# Reading a minibinder's interface, substitution by substitution

We start with a 64-residue minibinder that lays two helices against its target, a plasmid maintenance system antidote protein. Nothing here has been assayed: every structure and every effect on binding is a model's prediction.

The target: MKYDINILKGIRPGIIIERDLHRLNLSQIDLARKIGEYPSRITEIIKGRRKLNIPLSLKLEQEMGYETGFLMTLQVFYEIRLVENRQQPTPDITKLSPSLFWDTKIEKIDWQRHKRAVIERVMAYGNAEEKAEIRRFYGDQQIEKYARPANSYRIAYRAKPKST

The starting binder: SKDDIEPIQQKLTNTKMDLADFKQMLKESSDKREKAFLKAQIKKTKSDIALLEELLAMLEAEAQ

The two are predicted to dock like this:
Amino acid sequence: MKYDINILKGIRPGIIIERDLHRLNLSQIDLARKIGEYPSRITEIIKGRRKLNIPLSLKLEQEMGYETGFLMTLQVFYEIRLVENRQQPTPDITKLSPSLFWDTKIEKIDWQRHKRAVIERVMAYGNAEEKAEIRRFYGDQQIEKYARPANSYRIAYRAKPKST
Amino acid sequence: SKDDIEPIQQKLTNTKMDLADFKQMLKESSDKREKAFLKAQIKKTKSDIALLEELLAMLEAEAQ
Repeated sequence: MKYDINILKGIRPGIIIERDLHRLNLSQIDLARKIGEYPSRITEIIKGRRKLNIPLSLKLEQEMGYETGFLMTLQVFYEIRLVENRQQPTPDITKLSPSLFWDTKIEKIDWQRHKRAVIERVMAYGNAEEKAEIRRFYGDQQIEKYARPANSYRIAYRAKPKST
Repeated sequence: SKDDIEPIQQKLTNTKMDLADFKQMLKESSDKREKAFLKAQIKKTKSDIALLEELLAMLEAEAQ
């Protein structure tokens, strides 16, 4: 089987293996037997509960007719996507107007430490797209927790910058 | 799960946009070599869309 790996980058390898087993009319049990592996190990790979390693990927690639290195390359890009998602320390700032944050540089905000202030400002003054992105980033429970500060009706104007 | 579905949906959206762009470029092209290239890209892009739609359908069926 020959794939353009660029269209598949970031997709979990187990998805591709499962699809191609269907196309080959090959069961997970039959695959496991052919490559000398336990069926549960194949199921765990397909479901994403077990990480591919090089020895196992070589067996799968040979049996399923993939080019050598195909499955490990997918596994690497999938793991990169997972790390980037967990380390995504920011909302998508292209969806947020810098004018909401003119009192600081938007690219320097610590979004976890300043979660309350970000939620309060965006939910008070943001447009629908900005509100949706902040809700996606923090999750509904955090938005519900911080979206309605009590007694904030005169916070909009001060003659001087904030000084302690 | 949503972690598996979202990247496929994003790729599908972007690939459909690429198809539309290639079709428009083909319509505007007057060069034989450019037309041949665009026709090949359109064929490849349609194949990519079909693959992504199959993967998405498979995952959505499993989530039911």

On the binder's first helix, Ile8 and Lys11 meet target Ile11, while Asp4 forms a salt bridge with target Arg12. On the second, Leu51, Leu52, Leu55, Met58 and Leu59 cover a largely hydrophobic surface that includes target Tyr3, Ile7, Ile15, Ile16 and Arg19. Binder Lys44 and Glu54 pair with target Asp4 and Arg19, respectively.

Each trial modifies the current lead, the best design so far, and is judged against it.

## Trial 1: L51W

Binder Leu51 rests against target Tyr3 and Arg19. Putting tryptophan there is predicted to be strongly deleterious, and we keep leucine.

The ring reaches target Leu8, Ile11 and Ile16 as well, but the binder shifts and its Leu55 loses target Ile16. The extra bulk probably disturbs the neighbouring fit, so touching more residues need not help.

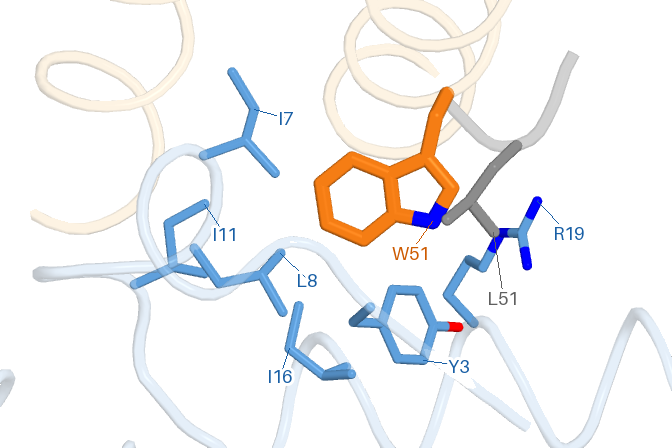
L51W among target Tyr3, Ile7, Leu8, Ile11, Ile16 and Arg19, with the old side chain gray, the new one orange and target residues blue. These views use one predicted model apiece and draw its polar contacts as dashes; the text goes by what most predictions agree on, which may be fewer bonds.

## Trial 2: D4E+K11V

Binder Asp4 pairs with target Arg12 and touches Ile15. Binder Lys11 lies against target Ile7 and Ile11 and hydrogen-bonds to the backbone of Ile7 and Lys9. The pair is predicted to be neutral and is not kept.

Valine retains only the Ile7 contact, while glutamate preserves the Arg12 bridge. In the shifted pose, binder Glu62 gains bridges to target Arg12 and Lys47, perhaps offsetting the lost hydrogen bonds.

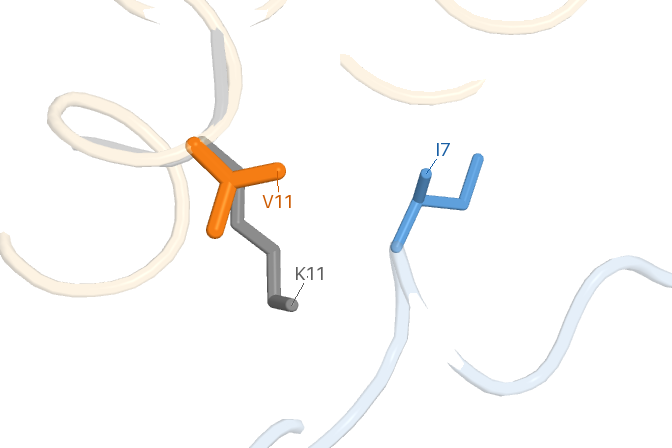
K11V beside target Ile7, with the old binder overlaid on the new pose.

## Trial 3: D48N+E54K

Binder Asp48 touches target Ile7 near the like-charged Asp4, and binder Glu54 bridges to target Arg19. In silico, the variant ties with the current lead, which stays.

The pose moves, Asn48 hydrogen-bonds to target Asp4, and Lys54 brings a positive charge close to Arg19. Relieving one repulsion while creating another may simply cancel out.

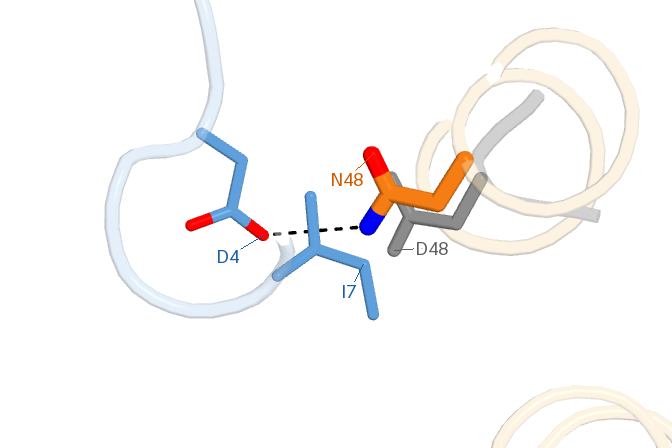
D48N with target Asp4 and Ile7.

## Trial 4: L51M+L55P

Both binder leucines contact target Arg19, with Leu51 also meeting Tyr3 and Leu55 meeting Ile16. This combination underperforms badly in silico and is discarded.

Met51 contacts target Tyr3, Leu8 and Arg19, but Pro55 keeps only Arg19. As the binder moves, its Glu54 loses the salt bridge and its Met58 leaves target Ile15. Proline, which lacks the backbone hydrogen a helix needs, is the natural suspect, though it is not tested alone.

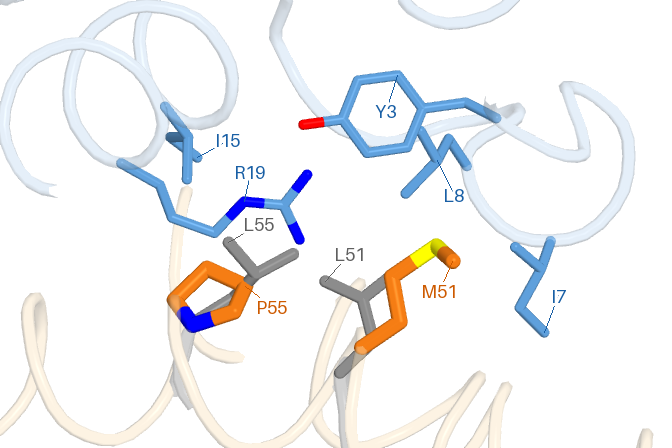
L51M+L55P near target Tyr3, Ile7, Leu8, Ile15 and Arg19, with the old binder overlaid on the new pose.

## Trial 5: L51V

Now binder Leu51, against target Tyr3 and Arg19, becomes smaller. Valine is predicted to be harmful, so leucine remains.

The pose shifts, and Val51 loses Tyr3 and merely grazes target Leu8 and Arg19, although binder Asn14 gains target His114. With tryptophan also disfavored, the site seems to suit leucine's size and shape.

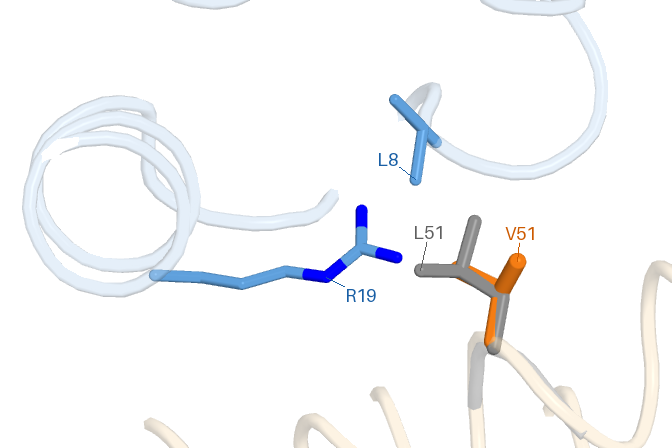
L51V near target Leu8 and Arg19, with the old binder overlaid on the new pose.

## Trial 6: D21E

Binder Asp21, on the first helix, has no persistent contact with the target. Lengthening it to glutamate is predicted to be beneficial, and this variant becomes the current lead.

Glu21 hydrogen-bonds to target His114 and touches Ala117. The binder also resettles, bringing its Glu6, Thr13 and Asn14 onto target Lys108. One extra methylene apparently helps this helix engage a second patch.

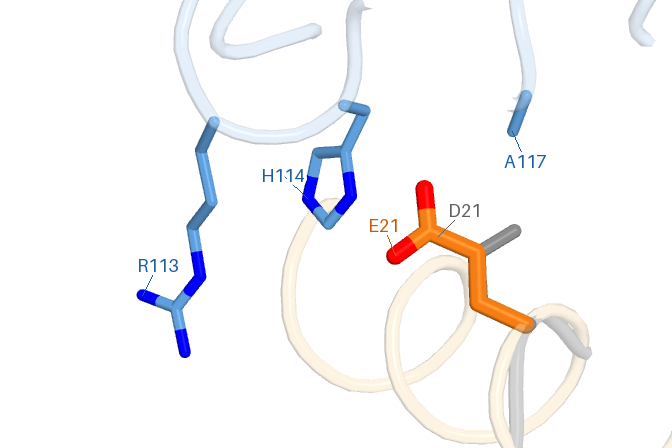
D21E with target Arg113, His114 and Ala117, with the old binder overlaid on the new pose.

## Trial 7: E54D

Binder Glu54 leans on target Arg19 and pairs with its charge. The shorter aspartate is predicted to be harmless, without earning a place in the current lead.

Both interactions survive, suggesting that either acid can reach. Elsewhere, binder Glu21 loses its hydrogen bond to target His114, and binder Glu28 its bridge to target Arg154.

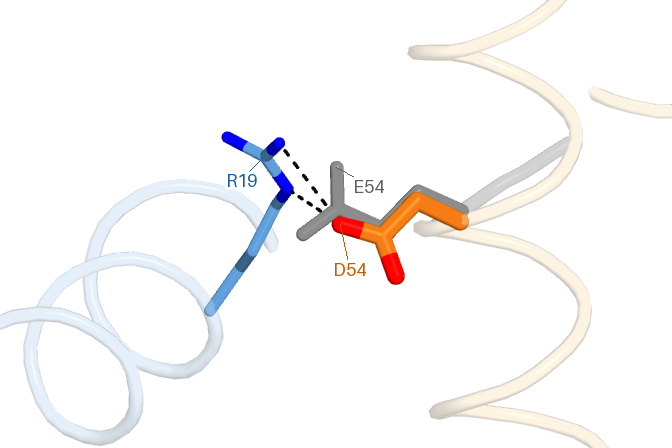
E54D beside target Arg19.

## Trial 8: M58F

Binder Met58 lies across target Ile15, Glu18 and Arg19. Phenylalanine performs about equally in silico, and we stay with methionine.

The ring trades Ile15 for target His22, and a few contacts elsewhere rearrange or drop away. This position seems more accommodating of an aromatic group than position 51.

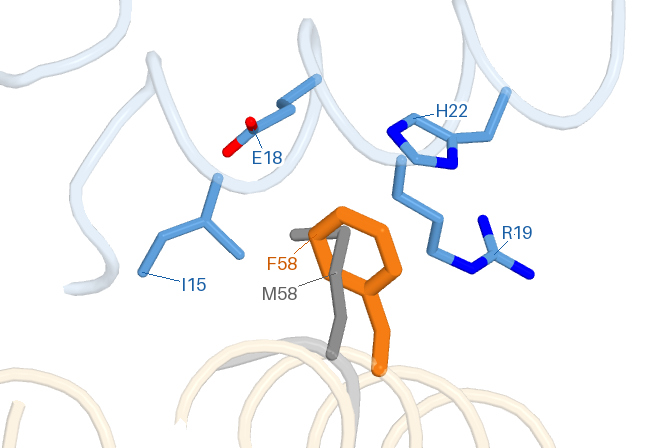
M58F among target Ile15, Glu18, Arg19 and His22.

## Trial 9: E28S

Binder Glu28 forms a salt bridge with target Arg154. For serine the prediction is neutral, leaving the current lead unchanged.

Ser28 finds no lasting partner, so the bridge looks dispensable. Binder Glu21 also loses its hydrogen bond, as in the previous two trials, suggesting that this bond alone does not explain the gain from D21E.

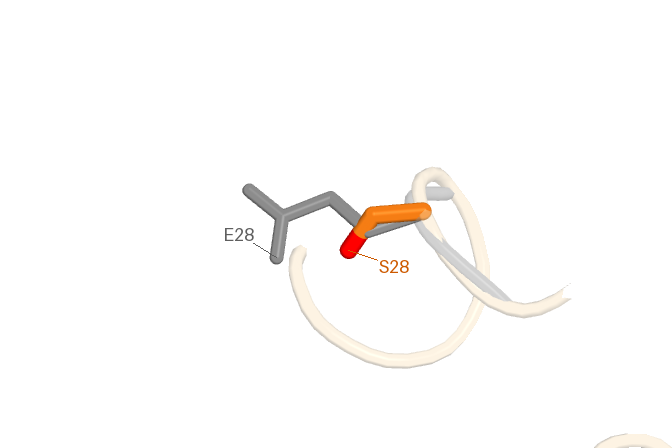
E28S, with the old binder overlaid on the new pose and no target residue near enough to draw.

## Trial 10: P7G+M25E

Binder Pro7 sits against target Arg81, while binder Met25 has no regular partner. Together the substitutions are predicted to be neutral, and neither is carried forward.

Gly7 only brushes Arg81, as Glu25 does target Arg154. Binder Asn14 loses contacts with target His114, while binder Thr13 and Met17 gain target Lys105 and Phe101, respectively. Gains and losses may balance.

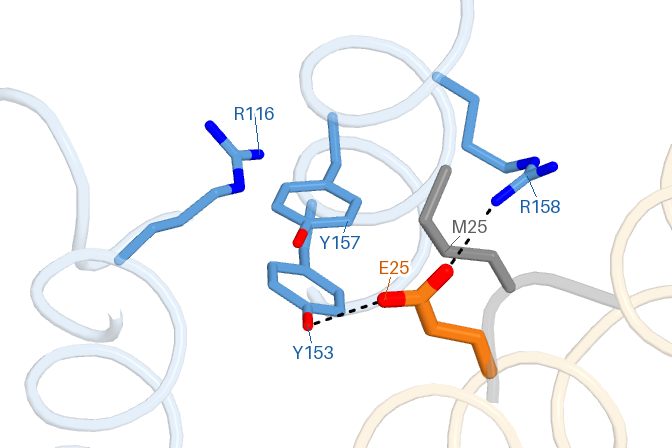
M25E with target Arg116, Tyr153, Tyr157 and Arg158.

## Trial 11: Q9E+E54D

Binder Gln9 touches target Lys108, and binder Glu54 pairs with target Arg19. The variant outperforms the current lead in silico and replaces it, so both substitutions join D21E.

Glu9 makes a new salt bridge to target Lys105, while Asp54 keeps the one to Arg19. Because E54D alone is neutral in trial 7, the likelier contributor is Q9E, which places an acid beside a positively charged loop.

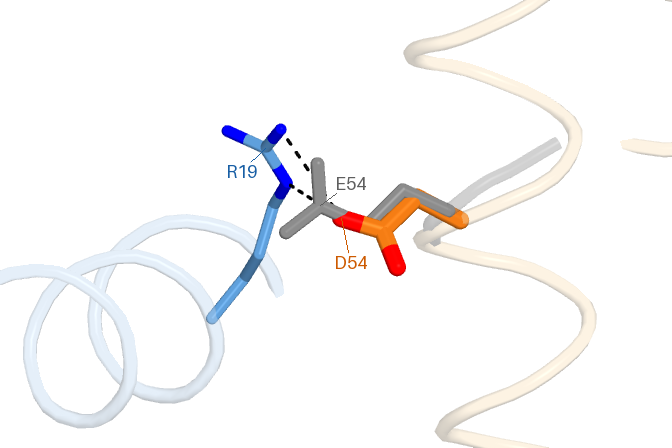
E54D next to target Arg19.

## Trial 12: E62D

Binder Glu62 sits near another acid, target Glu18. Shortening it is predicted to be neither helpful nor harmful, and we keep glutamate.

Asp62 remains close to Glu18, so any repulsion presumably persists.

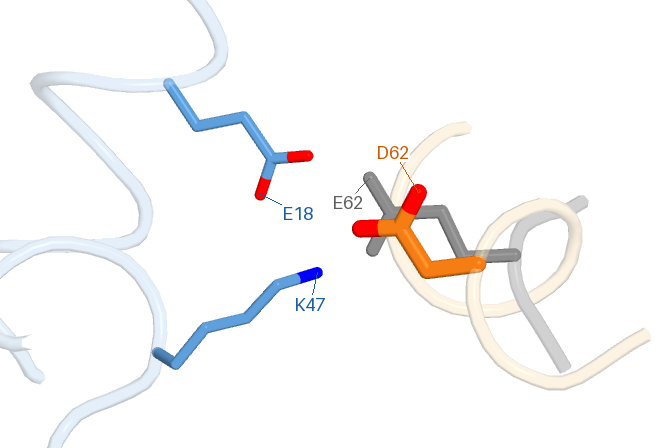
E62D with target Glu18 and Lys47.

## Trial 13: D3N+L52S

Binder Asp3 hydrogen-bonds through its backbone to target Arg81, and binder Leu52 covers target Ile7. The predicted effect is severely deleterious, and the pair is dropped.

Asn3 preserves the backbone bond, but Ser52 loses hold of the target, and binder Asn14 loses its backbone bond to target His114. Uncovering hydrophobic Ile7 is a plausible cause, although we cannot separate the two substitutions.

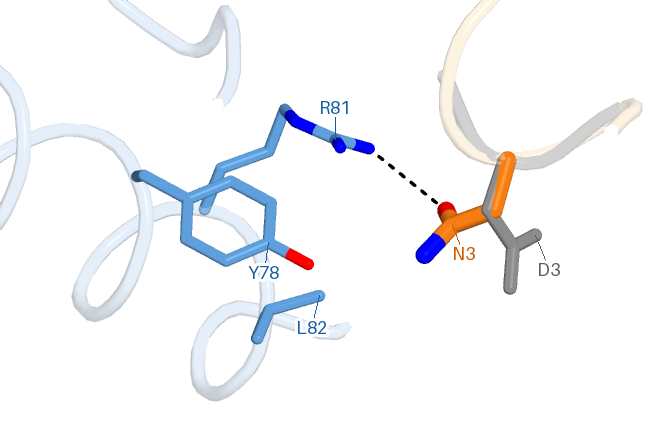
D3N near target Tyr78, Arg81 and Leu82.

## Trial 14: E6D+N14Y

Binder Glu6 bridges to target Lys108. Binder Asn14 nestles against target Ile109, Asp110 and His114, hydrogen-bonding to His114 and the backbone of Lys108 and Asp110. This variant underperforms in silico, so the current lead stands.

Asp6 has no stable partner, and Tyr14 exchanges that network for target Arg113. The pose shifts, and binder Thr13 and Met17 lose contacts too. Both the acid's shorter reach and the ring's bulk could contribute.

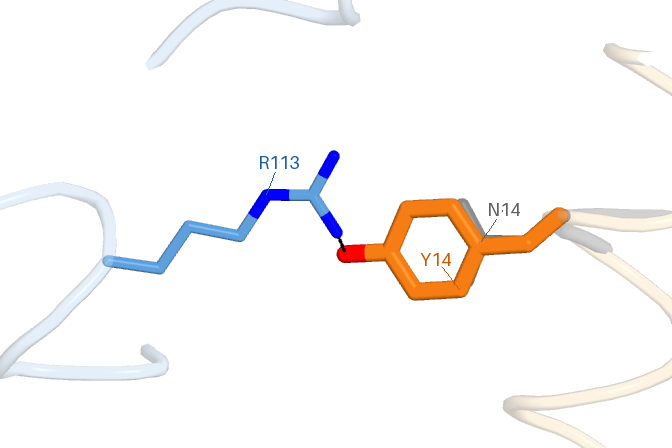
N14Y beside target Arg113, with the old binder overlaid on the new pose.

## Trial 15: M25E

Binder Met25, still without a consistent target contact, now changes alone. Glutamate is predicted to be neutral and is not adopted.

It only skims target Arg158, probably too loosely for the opposite charges to matter.

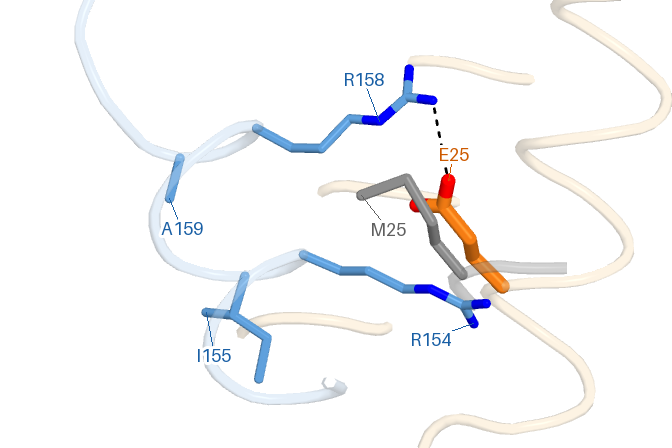
M25E near target Arg154, Ile155, Arg158 and Ala159.

## Trial 16: E9D+M17Q

Binder Glu9 pairs with target Lys105, and binder Met17 fits among target Trp102, Thr104, Ile109 and His114. Changing both is predicted to be harmful, and we keep neither.

Asp9 loses the bridge, and Gln17 makes only glancing contact with target Lys145. In the altered pose, binder Glu6, Thr13 and Asn14 lose their links to target Lys108. A shorter acid and a more polar side chain may together loosen this helix.

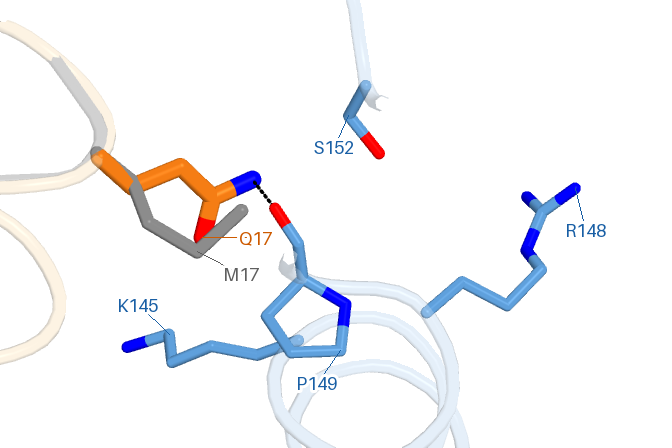
M17Q near target Lys145, Arg148, Pro149 and Ser152, with the old binder overlaid on the new pose.

## The final design and what the target wants

The best design overall comes from trial 11. It carries Q9E+D21E+E54D and far outperforms the starting binder in silico, with a confidently modelled interface.

Its sequence: SKDDIEPIEQKLTNTKMDLAEFKQMLKESSDKREKAFLKAQIKKTKSDIALLEDLLAMLEAEAQ

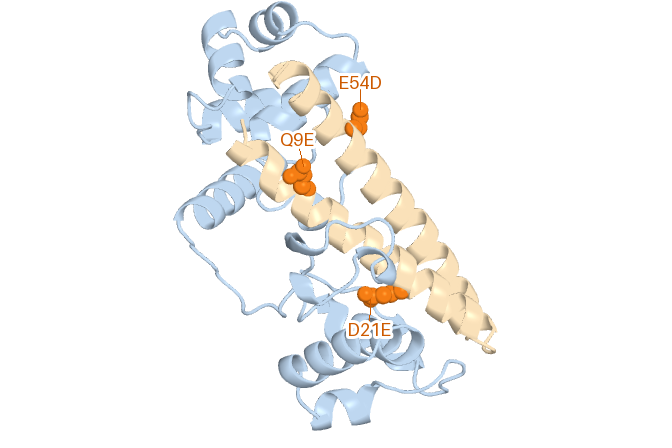
The final complex, with the target pale blue, the binder pale orange and the side chains of Q9E+D21E+E54D as orange spheres.

On the binder's second helix, the predictions favor a hydrophobic face: leucine at 51 against target Tyr3 and Arg19 and, judging from paired substitutions, leucines at 52 and 55 against target Ile7 and Ile16. Binder position 58 accepts methionine or phenylalanine, and position 54 either acid.

On the first helix, they favor glutamate at 21, reaching target His114 and Ala117. Paired substitutions also support glutamates at 6 and 9 for target Lys108 and Lys105, a compact hydrogen-bonding asparagine at 14, and a nonpolar methionine at 17 near target Trp102.

The predictions argue against tryptophan or valine at binder position 51 and, less directly, against proline at 55, polar residues at 17 or 52, a bulky ring at 14, and shorter acids at 6 or 9. The substitutions tried at 25, 28 and 62 matter little, and added negative charge appears useful only where it can reach a partner.